The target is an HTH araC/xylS-type domain-containing protein from Solirubrobacterales.

Target sequence: MPAVRQATISQRTALYEDATEVVAREYASDLSLDEVARKIATSRRQLQRIYAEIGNTTFRDQLTQVRMERAAELLNQNGVTVREVANRVGYRQAAQFAKAFRVHHGMSPSEFRRR

Starting minibinder sequence: SVEEEAAARLRRALEELLERFQRKAEERAAAAPSNRAKARVLQNYLFAFLVEADDLLVAAKKEVGGPNEELYRIFGEYERKMIRFVERKIAELQ

Predicted complex (target, then binder):
């Protein structure tokens, strides 16, 4: 029993790291939890559990975090519109991006750029 | 000057955008089935306005060759106008 539990925890940690890498590479795509689970050879249910227990987060929260951090970097580039940044980080609707950005960073994308 | 012309064009474009978005926001909110849905519509129009206004600001900055305090001041003026409009309309829903 103890050896099985240790292997399971190590396996979940390795899967979490693999999931994190998929998100880091593919955050700009229409990425789903099912797609990540398939890519790292686990089930949707196990991946949700791995995010909760190992990551203390959810897939959606991690994806949003990665997108918003990358968006902040992109907003510092000359001549890039909020619309272009939204598209580059995987939002189909720029208004939804602007809303999420304000929730995450506490200010609008345009205000953030002027800082 | 180039700067004065760009600022004048930006102000005119933002005024037209503001009027159009306020009118559309009211129309769509009136058609929404609940106060919660009306508030969501109004907030969505605020964010959509800011995205469109940013397109205009970036274009104006290209005309003057870069960052410009007057263009930023004009943008901020219209940003505040749309925010106040949306806040007022949501407050009317109680």
């Amino acid at each position: 029993m103890p050896a099985v539990r240790q292997a399971t925890i190590s396996q979940r940690t390795a899967l979490y790291e693999d999931a994190t890498e998929v998100v880091a590479r593919e955050y700009a795509s229409d990425l789903s939890l099912d797609e990540v689970a398939r890519k790292i050879a686990t089930s949707r249910r196990q991946l949700q559990r791995i995010y909760a227990e190992i990551g203390n987060t959810t897939f959606r929260d991690q994806l949003t975090q990665v997108r918003m951090e990358r968006a902040a970097e992109l907003l510092n580039q000359n001549g890039v519109t909020v619309r272009e940044v939204a598209n580059r980080v995987g939002y189909r609707q720029a208004a939804q991006f602007a809303k999420a950005f304000r929730v995450h960073h506490g200010m609008s994308p345009s205000e953030f750029r002027r800082r | 000057s180039v700067e004065e012309e760009a600022a004048a064009r930006l102000r005119r474009a933002l005024e037209e955008l503001l009027e159009r978005f306020q009118r559309k926001a009211e129309e769509r909110a009136a058609a929404a089935p609940s106060n919660r849905a009306k508030a969501r519509v109004l907030q969505n129009y605020l964010f959509a306005f800011l995205v469109e206004a940013d397109d205009l600001l970036v274009a104006a900055k290209k005309e003057v060759g870069g960052p410009n305090e007057e263009l930023y001041r004009i943008f901020g003026e219209y940003e505040r106008k749309m925010i106040r409009f949306v806040e007022r309309k949501i407050a009317e829903l109680q």

All structures and binding changes described here were computed from predicted interfaces, not measured.

The first variant, F47L/E79R, was a far poorer predicted binder than the starting design. In the binder's second helix, Phe47 had rested against Ala95, Ala98, Lys99 and Arg102 on a target helix. Glu79, in the binder's third helix, had formed a salt bridge with the target's Arg114 while lying near its Glu111. The variant could not be placed reliably on the target. Leucine offers less surface than an aromatic ring, and arginine could repel Arg114, so either substitution may have contributed.

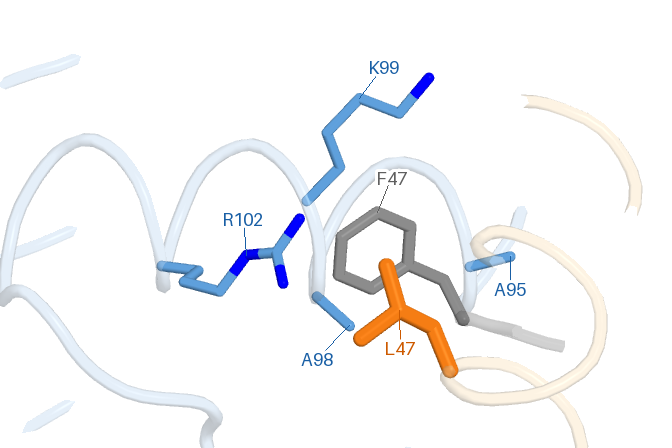
F47L is shown beside target residues Ala95, Ala98, Lys99 and Arg102, with the old side chain gray, the new one orange and the target's residues blue. Dashes in these pictures mark polar contacts in a single prediction; a bond that most other predictions lack is treated as absent in the text.

F47Y/A59K left predicted binding about where it was, and the starting design remained the incumbent. Tyr47 covered the same target residues as phenylalanine, suggesting that the site had room for a hydroxyl on the ring. Binder position 59, also in the second helix, made no lasting contact as either alanine or lysine.

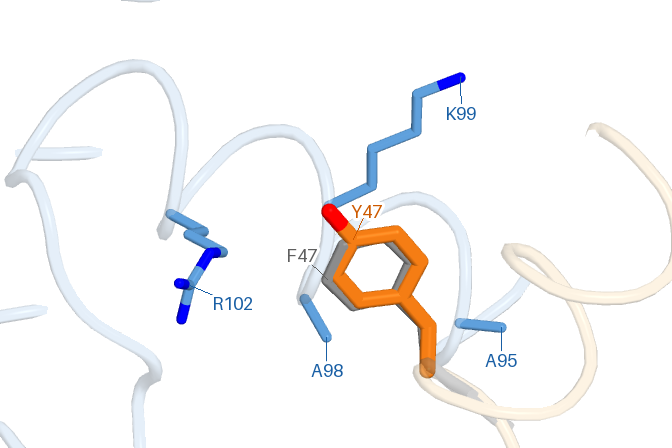
F47Y is shown with the target's Ala95, Ala98, Lys99 and Arg102.

With L50F/V58A, the modelled interface deteriorated sharply. Both positions lie in the binder's second helix, where Leu50 had only grazed the target's Ser110 and Val58 had sat against Gly79 and Thr81 in a target loop. No dependable binding arrangement emerged. Alanine may have been too short to reach the loop, or phenylalanine too bulky for the space near Ser110.

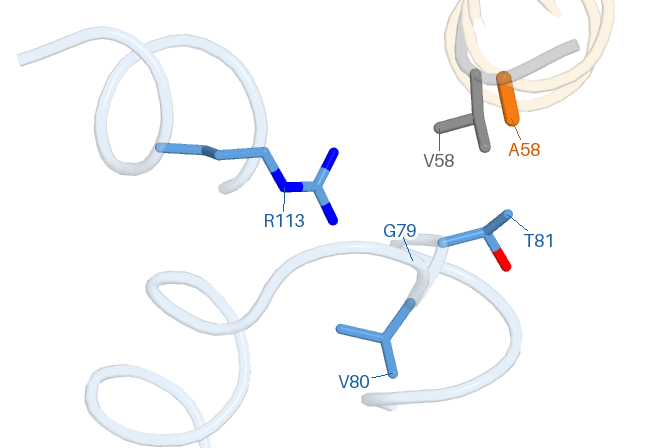
V58A is shown with the target's Gly79, Val80, Thr81 and Arg113.

F47Y/A48R was a better predicted binder and became the incumbent. Tyr47 kept the packing of the original ring and this time also hydrogen-bonded to the target's Arg102. Arg48 merely brushed the target's Ala95, as alanine had, and elsewhere the binder's Glu79 lost its salt bridge to Arg114. The new hydrogen bond is a plausible source of the gain, but tyrosine had brought neither that bond nor a gain alongside A59K, so the credit belongs to the pair.

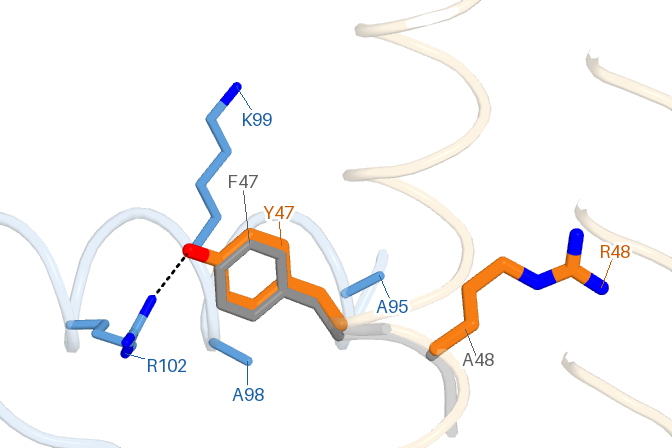
F47Y and A48R are shown with the target's Ala95, Ala98, Lys99 and Arg102.

Y47M/E52Y was expected to be a much weaker binder than the new incumbent. It removed the ring and hydroxyl that had engaged the target's Ala95 to Arg102 stretch, along with the salt bridge from Glu52, in the binder's second helix, to the target's Arg83. Its position on the target was uncertain. Flexible methionine probably replaces a flat ring poorly, and a neutral tyrosine cannot supply a charge to pair with arginine.

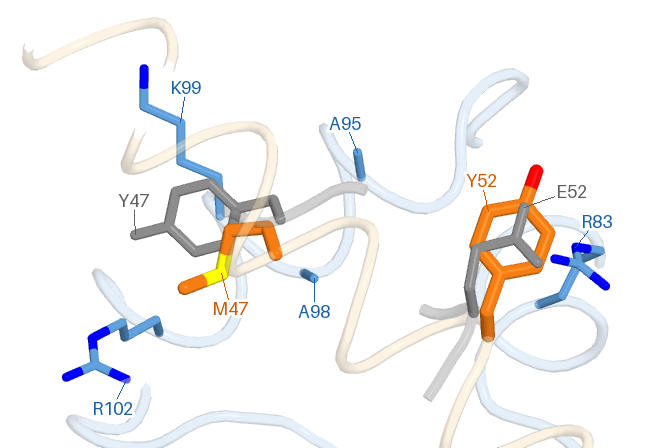
Y47M and E52Y are shown with the target's Arg83, Ala95, Ala98, Lys99 and Arg102.

The modelled interface also deteriorated severely with D54K/D55F, which replaced neighboring acids in the binder's second helix. Asp54 had lain against the target's Val82, hydrogen-bonded to that residue's backbone and to Ser110, and formed a salt bridge with Arg113. Asp55 had paired with the target's Arg83. The variant had no trustworthy docked structure. A likely reason is that lysine brought positive charge toward Arg113 and could not accept the hydrogen bonds, while phenylalanine gave up the pairing with Arg83.

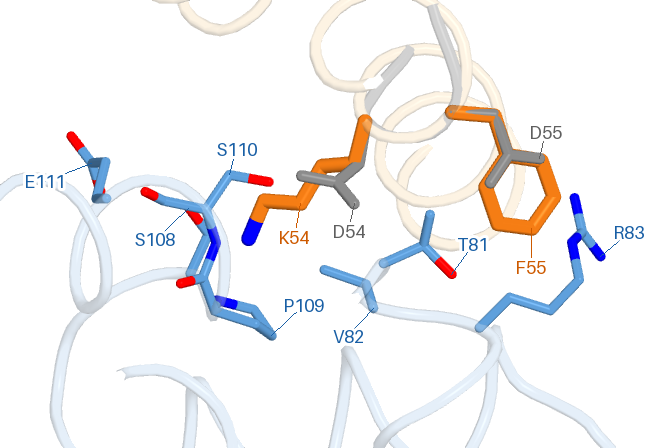
D54K and D55F, with the variant laid onto the earlier design's pose, are shown with the target's Thr81, Val82, Arg83, Ser108, Pro109, Ser110 and Glu111.

E52Q/F75K gave a far poorer predicted binder. Glutamine kept the shape of the binder's Glu52 but lacked the charge for its salt bridge to Arg83. Phe75, in the binder's third helix, had leaned on the target's Ser110, and lysine put a flexible, positive side chain near an arginine-rich surface. Either change could have been costly, and with no reliable model of the complex their effects could not be separated.

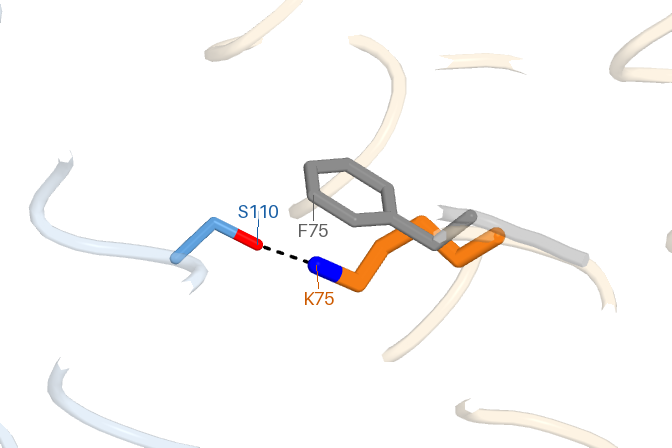
F75K is shown with the target's Ser110.

Y47T/E69D was likewise expected to bind much more weakly. Thr47 reached only the target's Ala95, giving up Ala98, Lys99 and Arg102, including the hydrogen bond. Glu69, in the binder's third helix, had formed a salt bridge with Arg114, whereas the shorter aspartate made no persistent contact. The binder's Phe75 and Glu79 picked up packing and a salt bridge with Arg114, respectively, but this did not compensate. Both new side chains appear to have been too short, despite retaining a hydroxyl and a negative charge.

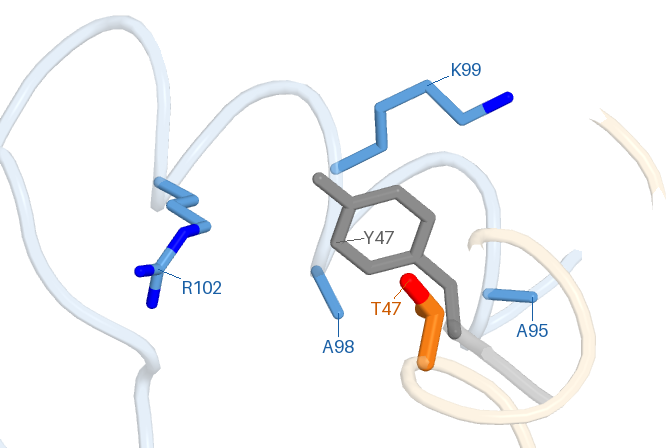
Y47T is shown with the target's Ala95, Ala98, Lys99 and Arg102.

D54E/I83A caused a large deterioration in the modelled interface, leaving no well-defined complex. Glutamate preserved the charge of the binder's Asp54, but its extra methylene may have pushed the carboxylate out of register with the Val82 backbone, Ser110 and Arg113. The binder's Ile83, in the third helix, had made only glancing contact with the target's Arg102. Shrinking it could still have loosened the binder's own packing, so the loss cannot be assigned to position 54 alone.

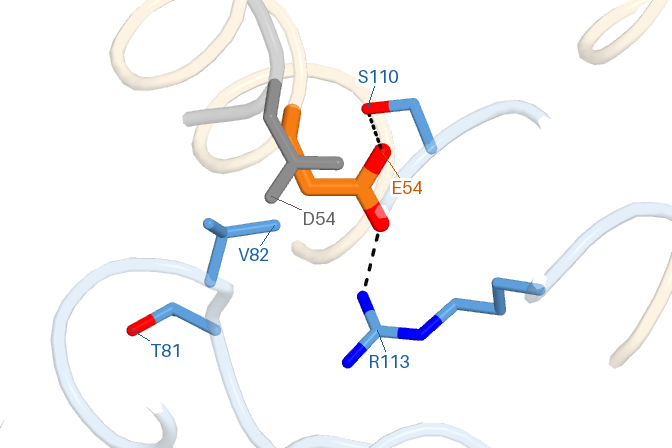
D54E is shown with the target's Thr81, Val82, Ser110 and Arg113.

Y47L/I74L was a much poorer predicted binder. Of the target residues that Tyr47 had covered, leucine retained only Lys99, while position 74 in the binder's third helix had no regular target contact before or after. Phe75 and Glu79 again gained contacts with Arg114, but the binder's Asp54 lost its hydrogen bond to Ser110, Tyr72 left Arg114, and Lys61 moved away from Arg113. These scattered changes suggest that the binder had shifted, possibly because leucine could not seat it as the ring had.

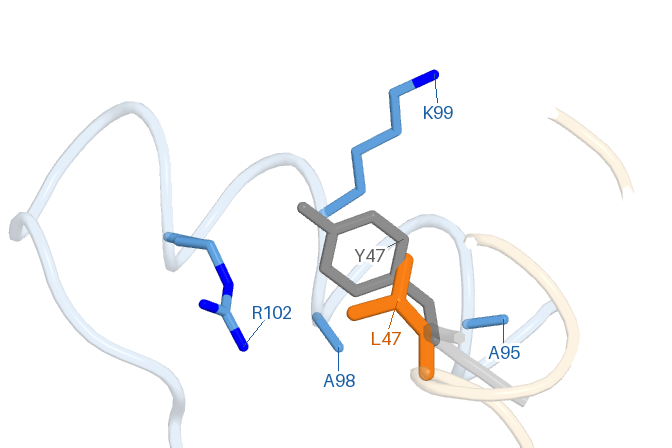
Y47L is shown with the target's Ala95, Ala98, Lys99 and Arg102.

Q43W/E79L was expected to be a weaker binder, though the drop was more moderate. Gln43, in the binder's second helix, had lightly touched the target's Lys99. In the incumbent, the binder's Glu79 hydrogen-bonded to Ser108 and lay against Glu111 despite their shared negative charge. Neither tryptophan nor leucine made a sustained contact. Relieving the likely repulsion had therefore not been enough, perhaps because the contacts given up were not replaced.

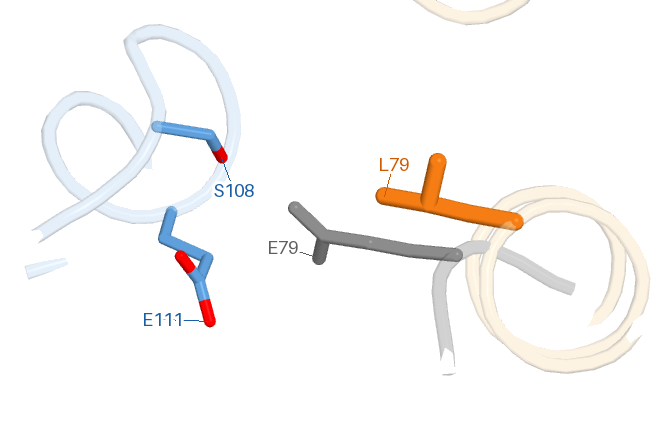
E79L is shown with the target's Ser108 and Glu111.

R48E/Y72F made little difference to the modelled interface and was not carried forward. Glu48 sat more fully against the target's Ala95 than arginine had. Phe72, in the binder's third helix, kept tyrosine's contact with Arg114 and added one with Glu111. Unless opposing effects cancelled, neither the positive charge at 48 nor the hydroxyl at 72 mattered much.

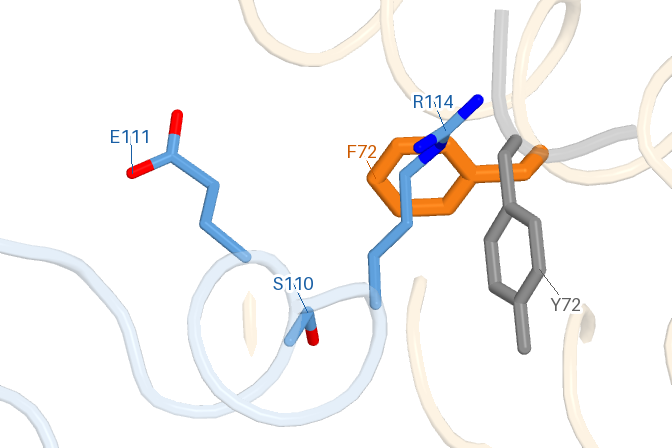
Y72F is shown with the target's Ser110, Glu111 and Arg114.

With Y47F/D55H, the design became a far weaker predicted binder and could not be positioned with any certainty. Phenylalanine removed the hydroxyl available to the target's Arg102, and histidine removed the acid that had paired with Arg83. Because Phe47 had supported a defined interface in the starting design, suspicion falls mainly on the loss of the binder's Asp55, although that substitution was not tested alone.

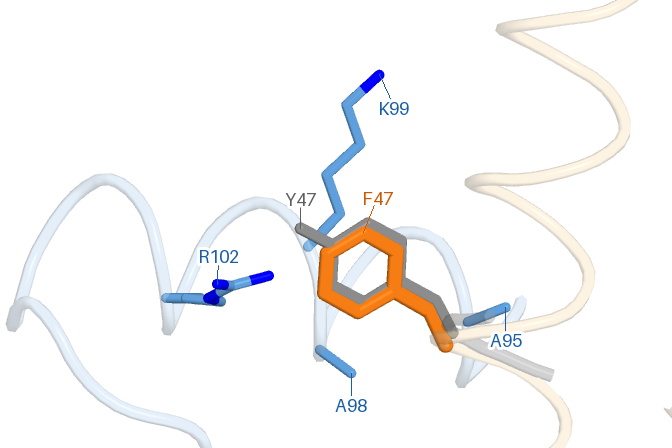
Y47F is shown with the target's Ala95, Ala98, Lys99 and Arg102.

Y45F/P67Q improved the modelled interface, and this variant became the incumbent. Position 45 lies in the binder's second helix and position 67 in the loop that follows it. Neither held a consistent contact with the target before or after substitution, so the contacts do not explain the gain. An indirect effect on the binder's shape or flexibility is possible.

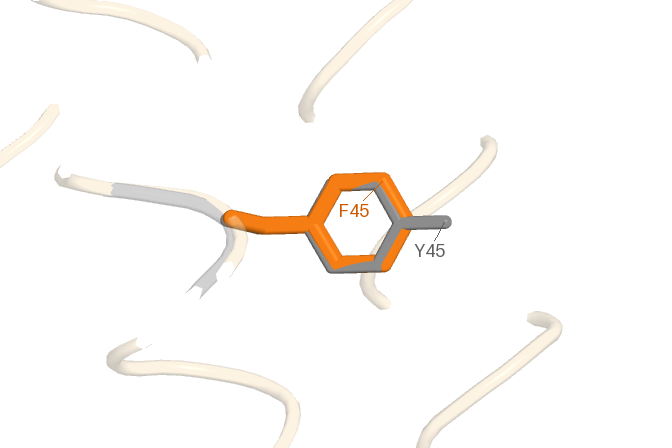
Y45F is shown, with no target residue close enough to be drawn.

K61E/E79W was expected to be a stronger binder still and took over as the incumbent. Lys61, in the binder's second helix, had sat close to the like-charged Arg113 of the target, whereas Glu61 formed a salt bridge with Arg114. Trp79 only skimmed Ser108, giving up glutamate's hydrogen bond there and its contact with the like-charged Glu111. The binder's Leu50 also settled against Ser108, and Glu52 regained a salt bridge to Arg83 that the preceding incumbent had lacked. Better charge matching probably helped. Removing Glu79 had not sufficed in earlier variants, which points toward Glu61 without isolating it.

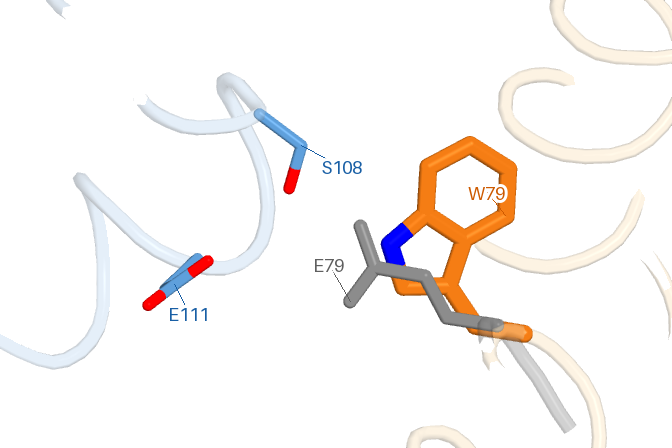
E79W is shown with the target's Ser108 and Glu111.

D54S/Y72H was a far poorer predicted binder than that incumbent. Ser54 still touched the target's Val82 and hydrogen-bonded to Ser110, but it lost the bond to the Val82 backbone and the salt bridge to Arg113. His72 stayed against Arg114 and added packing with Glu111 and a hydrogen bond to the Ser110 backbone. Elsewhere, the binder's Trp79 reached Arg102, while Glu61 lost its salt bridge to Arg114. The new contacts apparently could not offset the losses, consistent with position 54 needing a carboxylate and not just a small polar group.

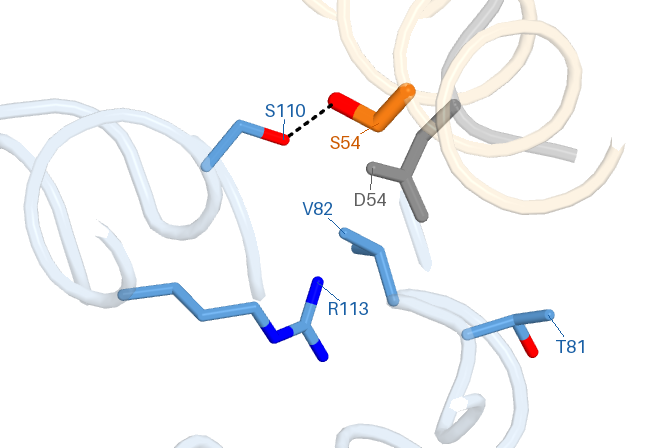
D54S is shown with the target's Thr81, Val82, Ser110 and Arg113.

The best design overall was therefore the K61E/E79W variant, which carried Y45F/F47Y/A48R/K61E/P67Q/E79W relative to the start. It was a far better predicted binder than the starting design, and its interface was modelled with confidence.

Final sequence: SVEEEAAARLRRALEELLERFQRKAEERAAAAPSNRAKARVLQNFLYRFLVEADDLLVAAEKEVGGQNEELYRIFGEYWRKMIRFVERKIAELQ

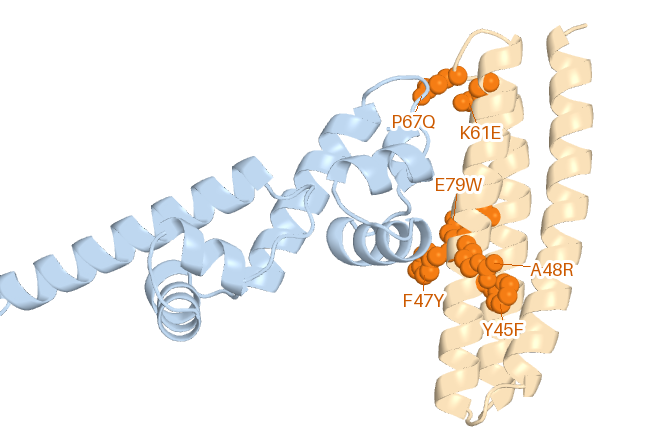
The whole final complex is shown with the target pale blue, the binder pale orange and the side chains that differ from the start as orange spheres.

Against this target, the predictions favor a binder helix that combines an aromatic anchor with well-placed acids, although paired substitutions leave each individual contribution an inference. Binder position 47 suits a ring spanning the target's Ala95, Ala98, Lys99 and Arg102, with tyrosine also able to hydrogen-bond to Arg102. Position 54 suits aspartate specifically, which engages the Val82 backbone, Ser110 and Arg113 together. Acids are also favored at 52 and 55, facing Arg83, and at 61, facing Arg114.

Around these, the favored design has compact hydrophobic side chains: Leu50 against the target's Ser108 and Pro109, Val51 against Arg83 and Ala94, and Val58 against Gly79 and Thr81. From the binder's third helix, aromatic rings at 72 and 75 cover Arg114 and Ser110, and the loop residue Gln67 also rests on Arg114 in the final model. Positions 48 and 59 appear tolerant. The predictions argue against a nonaromatic residue at 47, a change of length or charge at 54, neutralizing the acids that face Arg83, and placing positive side chains near Arg113 and Arg114.